# Shaping a minibinder for a Geotalea MerR-family regulator

A leucine on a loop of the target sits at the heart of this site, where the starting minibinder's first and third helices meet it. The target is a PTSIIA domain-containing helix-turn-helix transcriptional regulator of the MerR family, from Geotalea. All structures and binding effects here are computed, so experiments might show something different.

Target sequence: MLLTVSQAAKLLHVPEKTVLRWIKKDQISACTVNEEYRLNRVDLLELATEQRLNLSPEIFAEPEEPDIHLPHLSQVLKAGGTHHDIQGKTKDEVLKNIISLLKFPPQADRDYILQVLMAREALGTTAIGDGIAIPHVRNPILLHVNAAMITLCFLTNPIDFKAIDNKPVDTIFLLISPTVKVHLHLLSKLAYILRDQRFKAVLQRQGPQSEIIAAVKLIEGELAGGNAR

Starting binder: MSRKFIQAIVKIQDELLDEVEREVAAGRDLAEFEERIREELRSRFRAVSEDEDPEEIDRLVEDFIRSVRRLAREIREDR

Backbone model:
């Protein structure tokens, strides 16, 4: 959840003055708790990804508290599937077509989920550059789902997502999460893995699900095992 | 329900969830303000409604209250 200015500055490797400048220029939303700024971690990760800032390894690390219920990124990508040749001429058509492929529990409302995703897109792009978007909601608790999934979609026709780099999007990772903790975990891990050249190569060739999952398992294993040794 | 209505209520829901997170993080028990949140939500949903069924508005209000309760529980379990 909420971060202090000091915590945000540490995670992004920037001075606290830089974080305060972002707040004062409305580049990131902040609230006040006991006369101190608090920043939403999802909004912070979105800003960092958009500006291509170097991220602290702590953003991608598991919490120090043991929480064996946090899913592996490879399992979540397997659950959402990898889909080729997704049709649509607009962002709205593509998102509708992707949502139509998914299986939701009976208590979840497919049309409501689609509209919440579109409401988030109306606030600002979820495109992160290089033809990739990560559509998600701001508050996953609204979706009333019981399991996480990331649905990887390769589009037949690249579409305009209003990306900062002005590149059309041809690759979508639709993120559905049951809780804020799981959402932050998955978004952080996905953002990290998307910078890995081995994973980028599989995406550029629009590889099959088996290659996608194999690449994610390898990189995720290296992160968890401290393979940076 | 119309697309415009859902987009308007999602903004309201996001604002109220941010408030709930602040209040629970500051140590308030959800029971102290849940009813105010429910009444504010009902009033604001009705204010942005054009032709929405009142029963659907009430269902959305109660769905949101379930989301508030889940968020408050999640915040406490992380403490």
């Amino acid at each position: 959840m909420l971060l202090t200015v000091s915590q945000a500055a540490k995670l992004l490797h920037v001075p606290e003055k830089t974080v305060l400048r972002w707040i004062k220029k409305d580049q990131i939303s902040a609230c006040t708790v006991n006369e101190e700024y608090r920043l939403n971690r999802v909004d912070l990760l979105e800003l960092a990804t958009e500006q291509r800032l170097n991220l602290s390894p702590e953003i991608f690390a598991e919490p120090e508290e043991p929480d064996i219920h946090l899913p592996h990124l490879s399992q979540v990508l397997k659950a959402g599937g990898t889909h080729h040749d997704i049709q649509g001429k607009t962002k709205d058509e593509v998102l509708k077509n992707i949502i139509s492929l998914l299986k939701f529990p009976p208590q979840a409302d497919r049309d409501y989920i689609l509209q919440v995703l579109m409401a988030r897109e109306a606030l600002g792009t979820t495109a992160i550059g290089d033809g990739i978007a990560i559509p998600h909601v701001r508050n996953p608790i609204l979706l009333h789902v019981n399991a996480a999934m990331i649905t990887l979609c390769f589009l037949t026709n690249p579409i305009d997502f209003k990306a900062i780099d002005n590149k059309p999007v041809d690759t979508i990772f639709l993120l559905i999460s049951p809780t804020v903790k799981v959402h932050l975990h998955l978004l952080s891990k996905l953002a990290y893995i998307l910078r890995d050249q081995r994973f980028k190569a599989v995406l550029q060739r629009q590889g099959p699900q088996s290659e996608i999952i194999a690449a994610v398992k390898l990189i995720e294993g290296e992160l968890a095992g401290g393979n940076a040794r | 329900m119309s697309r415009k209505f859902i987009q308007a209520i999602v903004k309201i829901q996001d604002e109220l969830l941010d408030e709930v997170e602040r209040e629970v993080a500051a140590g308030r028990d959800l029971a102290e303000f849940e009813e105010r949140i429910r009444e504010e939500l009902r009033s604001r949903f009705r204010a942005v409604s054009e032709d929405e069924d009142p029963e659907e508005i009430d269902r959305l209000v109660e769905d949101f209250i379930r989301s508030v309760r889940r968020l408050a529980r999640e915040i406490r379990e992380d403490r």

That leucine is L142, and its loop also offers R138, N139, I141 and H144. Each variant is compared with the baseline, the best design so far.

## The far end of helix 1 and the site's edges

The edit R22→K is predicted to leave binding about the same. Arginine rests against target C31 and V33, whereas lysine lies against L2 and V33. Both are long and positive, so the chemistry changes little, and R22 stays.

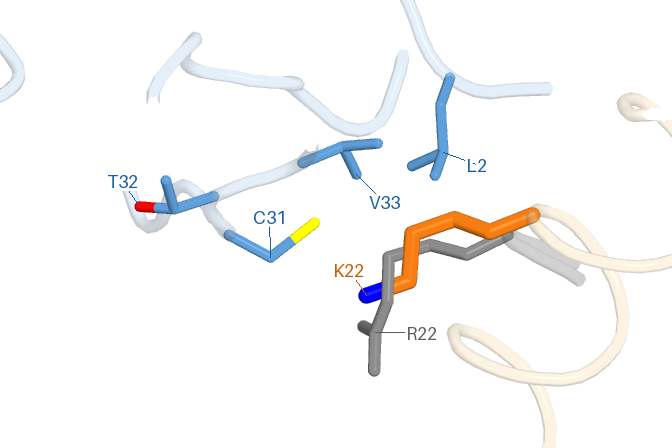
R22→K beside target L2, C31 and V33, with the old side chain gray, the new one orange and target residues blue. Throughout, dashed lines are the polar contacts of just the one model drawn; the text follows the consensus of the predictions, so the two can differ.

One turn back, D18→Q is expected to reduce affinity. Aspartate forms a salt bridge with target R138, while neutral glutamine finds no lasting partner. The lost charge pair is a likely cause, though other contacts shift too, and binder D78 loses its bridge to target K181. D18 is kept.

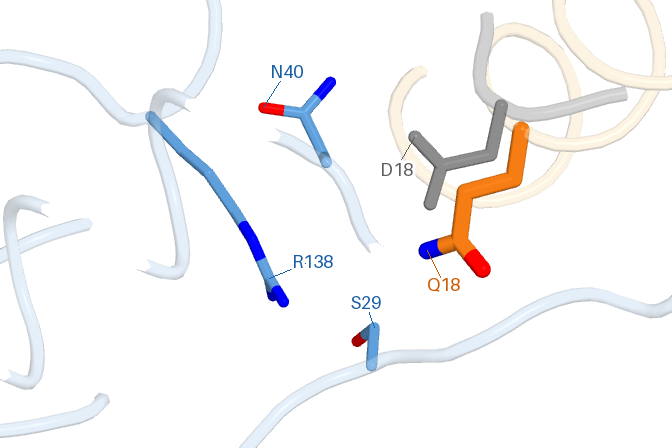
D18→Q with target S29, N40 and R138.

Pairing D14→T on helix 1 with E74→A on helix 3 is predicted to impair binding. In the baseline, D14 touches target R138 and hydrogen-bonds to N139, while E74 bonds to the backbone of target V180 and K181. The variant cannot be placed reliably on the target, so its contacts are unknown. Neither edit can be blamed alone, and both are dropped.

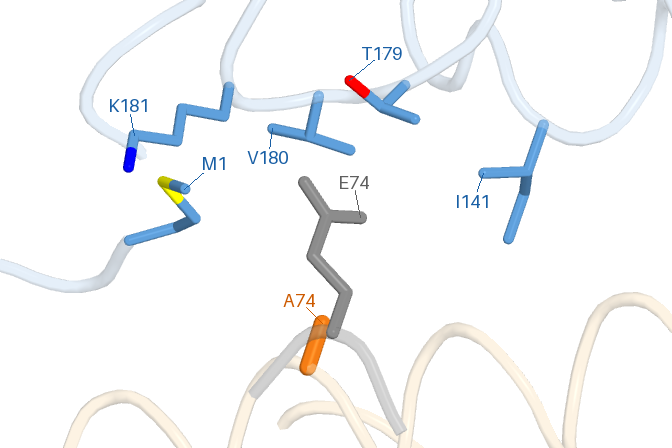
E74→A with target M1, T179, V180 and K181.

## Helix 3 along the central loop

With D63→R, affinity is expected to be greatly enhanced. Aspartate engages target H144 only through its own backbone. Arginine keeps that bond, lies against target Y112 and H144, and hydrogen-bonds to the backbone of L142 and L143. Its reach probably helps, and its charge may suit the nearby target D109. This variant becomes the baseline.

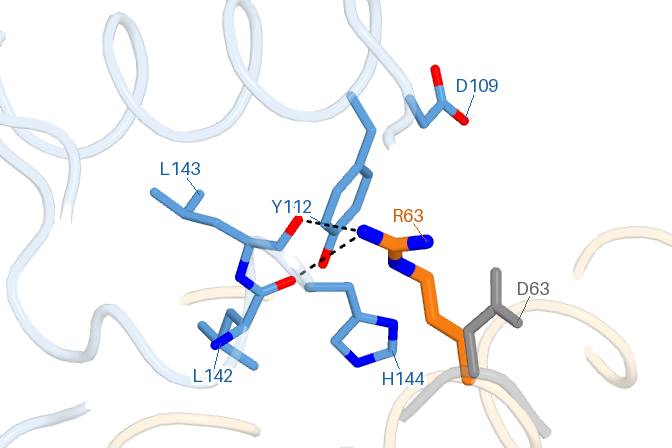
D63→R among target D109, Y112, L142, L143 and H144.

Together, F64→Y and R70→E are predicted to impair binding severely. Either ring at position 64 contacts target L142. R70, however, lies against target I141 and H144 and bonds to the V145 backbone, and glutamate retains none of this. Binder R63 also loses its bonds to the target backbone. The charge reversal, the added hydroxyl or both could be responsible, and neither edit is kept.

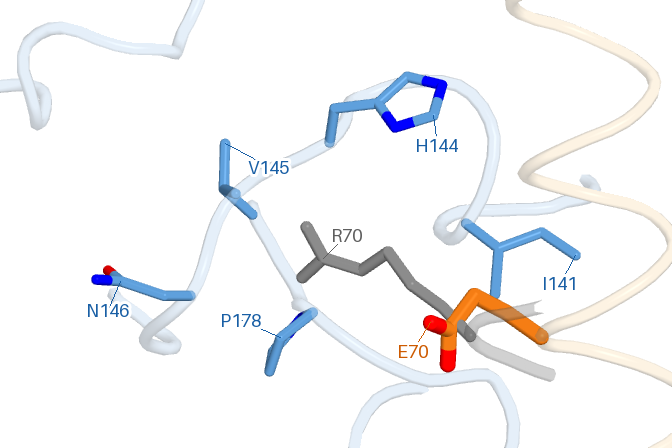
R70→E near target I141, H144 and V145.

## Around the rim

Back on helix 1, R22→E is expected to enhance affinity, and it is carried forward. Arginine only grazes target L2 in this baseline, whereas glutamate settles against it and hydrogen-bonds to its backbone. The gain could reflect that contact or the removal of a positive charge near target R38 and R41. It comes despite lost hydrogen bonds from binder D14 to target N139 and from binder S67 to target I141.

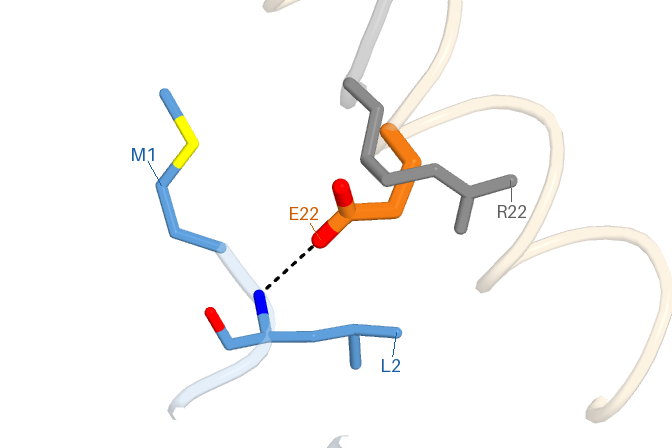
R22→E beside target M1 and L2.

The combination of I6→M on helix 1 and R70→A on helix 3 is predicted to improve binding, so both join the baseline. Methionine contacts target Q115, as isoleucine does. Alanine still touches target I141 but gives up H144 and V145. Elsewhere, the D14 and S67 hydrogen bonds return, while E22 loses its bond to target L2. A smaller residue at 70 may let the helix seat better, but the two edits' effects cannot be separated.

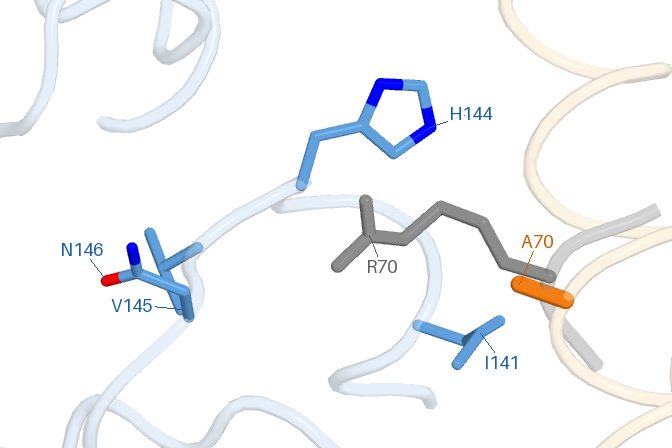
R70→A with target I141, H144 and V145.

## Both ends of helix 1

No clear change in affinity is expected from E22→A, so E22 remains. Glutamate rests on target L2, while alanine merely brushes L2 and V33. This suggests that the earlier gain at this position owes more to removing a positive side chain than to anything glutamate adds.

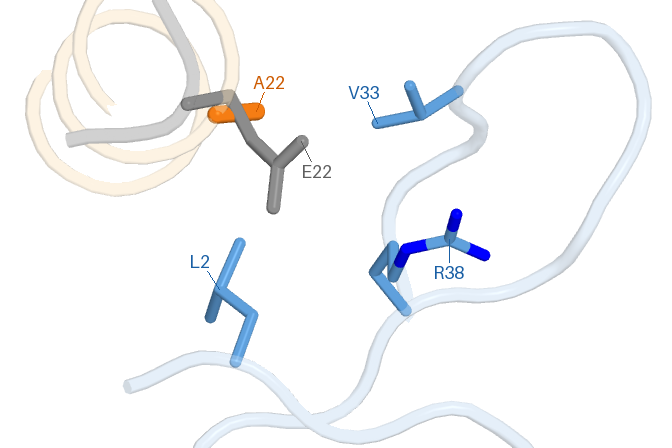
E22→A near target L2, V33 and R38.

At the start of the helix, R3→K leaves predicted binding essentially unchanged and is not adopted. Lysine forms a salt bridge with target D92, which the baseline's arginine hardly reaches. Charge pairs at an interface's edge often add little, because water competes for both partners.

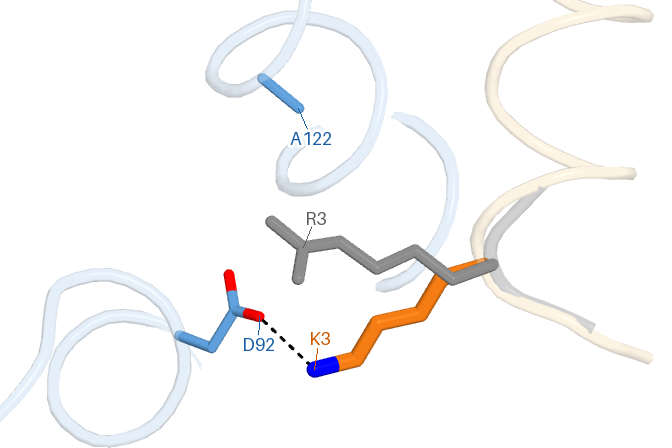
R3→K with target D92 and A122.

Affinity is expected to hold steady with E21→N, and the baseline stands. Glutamate touches target M1, bonds to its backbone and forms a salt bridge with R41. The shorter, neutral asparagine only leans on M1, so those polar links appear dispensable.

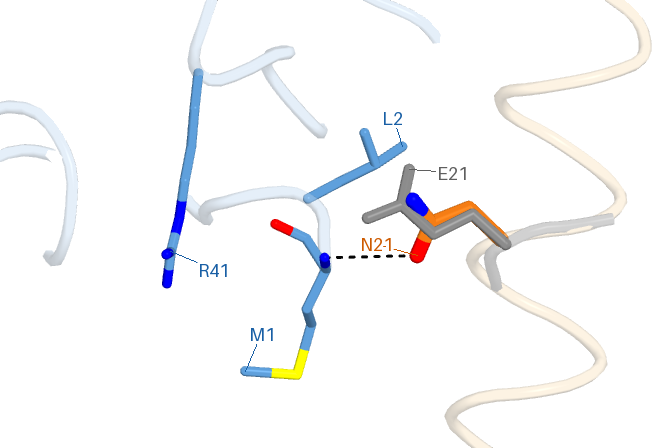
E21→N beside target M1, L2 and R41.

## The central loop and its neighbouring target helix

Reversing the charge with R63→E is predicted to impair binding sharply. Glutamate loses arginine's packing against target Y112 and H144 and its bonds to L142 and L143, leaving just a backbone link to H144. Because glutamate is longer than the original aspartate yet also fares poorly, negative charge near target D109 is a plausible problem. R63 stays.

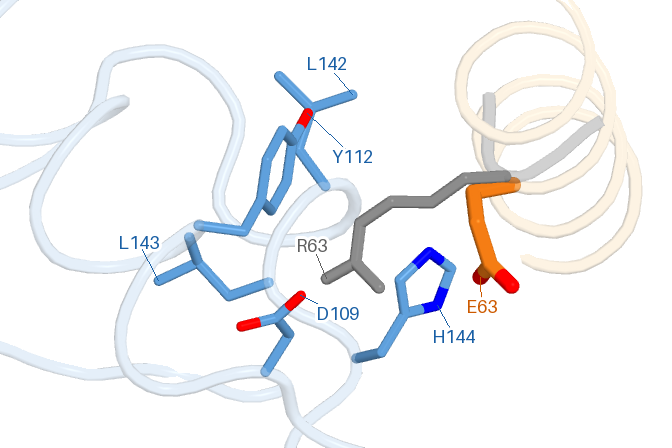
R63→E among target D109, Y112, L142, L143 and H144.

The edit A70→M should, by prediction, make little difference to binding. Alanine contacts target I141, and methionine extends to H144 as well. The extra contact brings no evident benefit, so A70 is retained, although the position seems to accept small and larger nonpolar side chains alike.

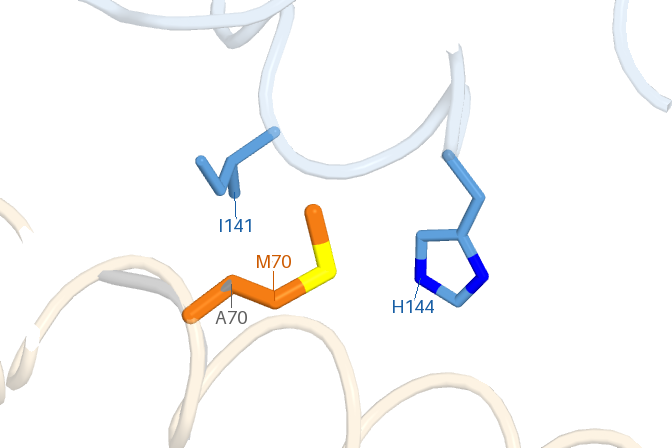
A70→M with target I141 and H144.

On helix 1, R3→M is expected to neither enhance nor reduce affinity, and R3 remains. Methionine trades a glancing contact with target D92 for nonpolar packing against M118 and A119. With arginine, lysine and methionine faring alike, this position probably contributes little.

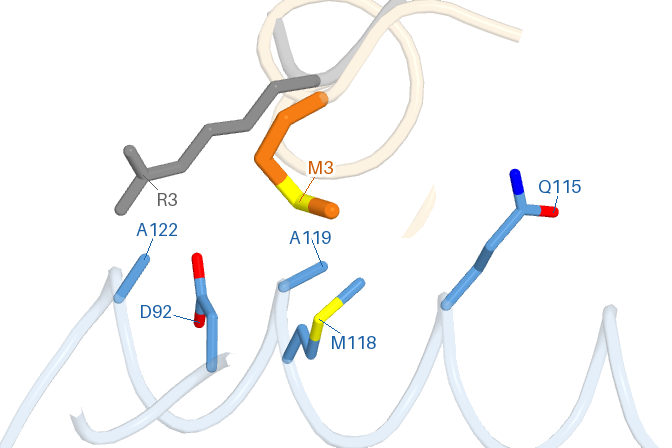
R3→M near target D92, M118 and A119.

Reduced affinity is expected for S67→D, in the middle of helix 3. Serine fits against target I141 and L142 and hydrogen-bonds to H144 and the I141 backbone. Aspartate stays in touch with L142 and H144 but loses I141. A likely reason is that serine's small hydroxyl can donate a hydrogen bond to a backbone carbonyl, which a carboxylate cannot. The baseline keeps S67.

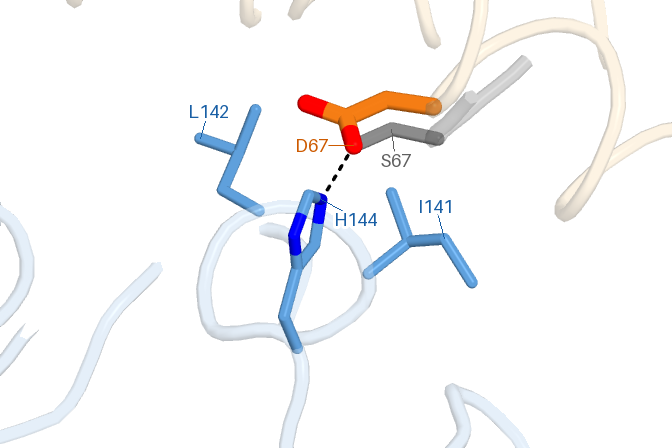
S67→D beside target I141, L142 and H144.

The conservative R63→K is predicted to preserve binding, without displacing the baseline. Lysine lies against target Y112 and H144 as arginine does, but lacks its bonds to the L142 and L143 backbone. Those bonds therefore seem less important than a long side chain with a positive tip.

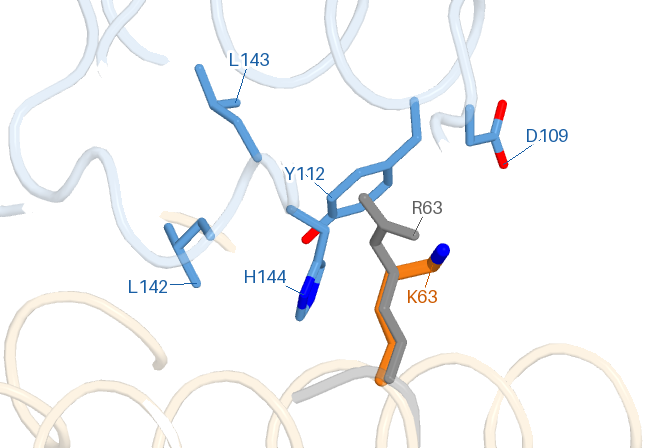
R63→K among target D109, Y112, L142, L143 and H144.

## The acidic face of helix 1

Trimming the side chain with E21→A has no appreciable effect on predicted affinity, and E21 stays. Alanine scarcely reaches target M1 and loses both the bond to its backbone and the salt bridge with R41. As with asparagine, contacts that look valuable seem to be optional here.

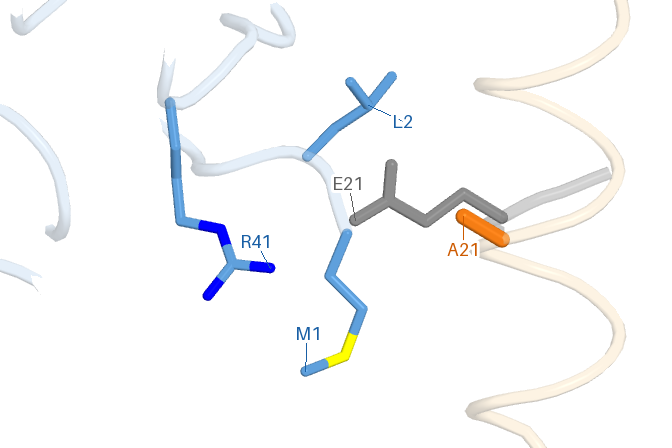
E21→A with target M1, L2 and R41.

Binding is predicted to be impaired by D14→S, which is set aside. Serine keeps aspartate's packing and backbone bond with target R138 but loses the hydrogen bond to N139, and binder R63 loses its bond to target L142. Aspartate's extra reach, and its negative charge beside R138, probably suit this loop better.

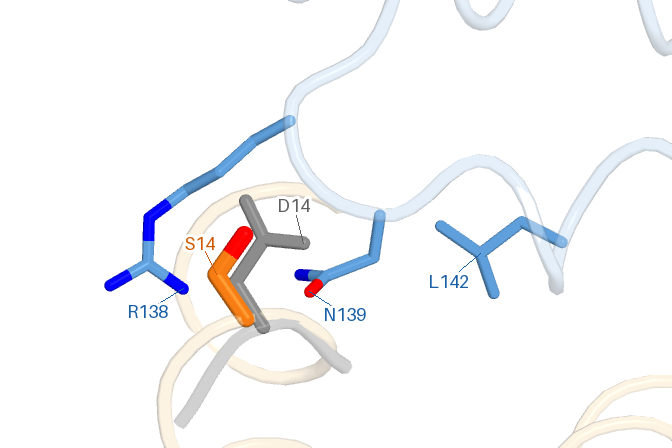
D14→S beside target R138, N139 and L142.

## The whole interface

The best design carries I6→M, R22→E, D63→R and R70→A, and is predicted to bind far better than the starting binder.

Final binder: MSRKFMQAIVKIQDELLDEVEEEVAAGRDLAEFEERIREELRSRFRAVSEDEDPEEIDRLVERFIRSVRALAREIREDR

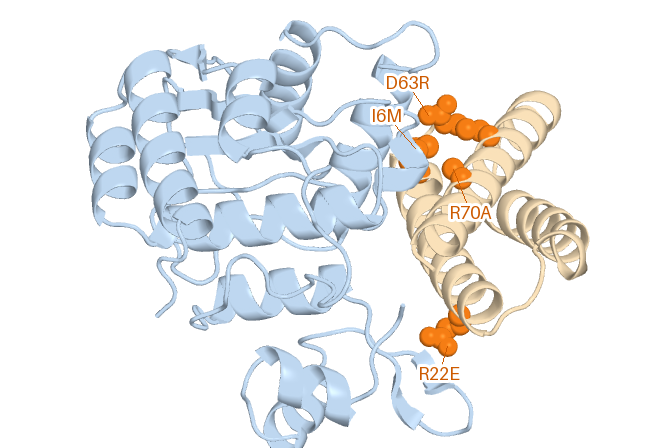
The final complex, with the target pale blue, the binder pale orange and side chains that differ from the start as orange spheres.

The predictions favor a binder that holds the target loop from R138 to H144 between two helices. On helix 3, they call for a long, positive side chain at 63, either arginine or lysine, and for serine over aspartate at 67. On helix 1, they prefer aspartates at 14 and 18, facing target N139 and R138. Binder V10, L17 and F64 supply nonpolar contacts with target V116, A119, I141 and L142, though no variant tests them individually.

The rim is more forgiving. Binder positions 3 and 21 tolerate every substitution tried, 22 accepts glutamate or alanine, and 70 accepts alanine or methionine. Methionine at 6 is supported only in combination with the edit at 70. The predictions argue against an acidic residue at 63 above all, and also against aspartate at 67, a positive charge at 22, and trading the aspartates at 14 and 18 for the neutral residues tried.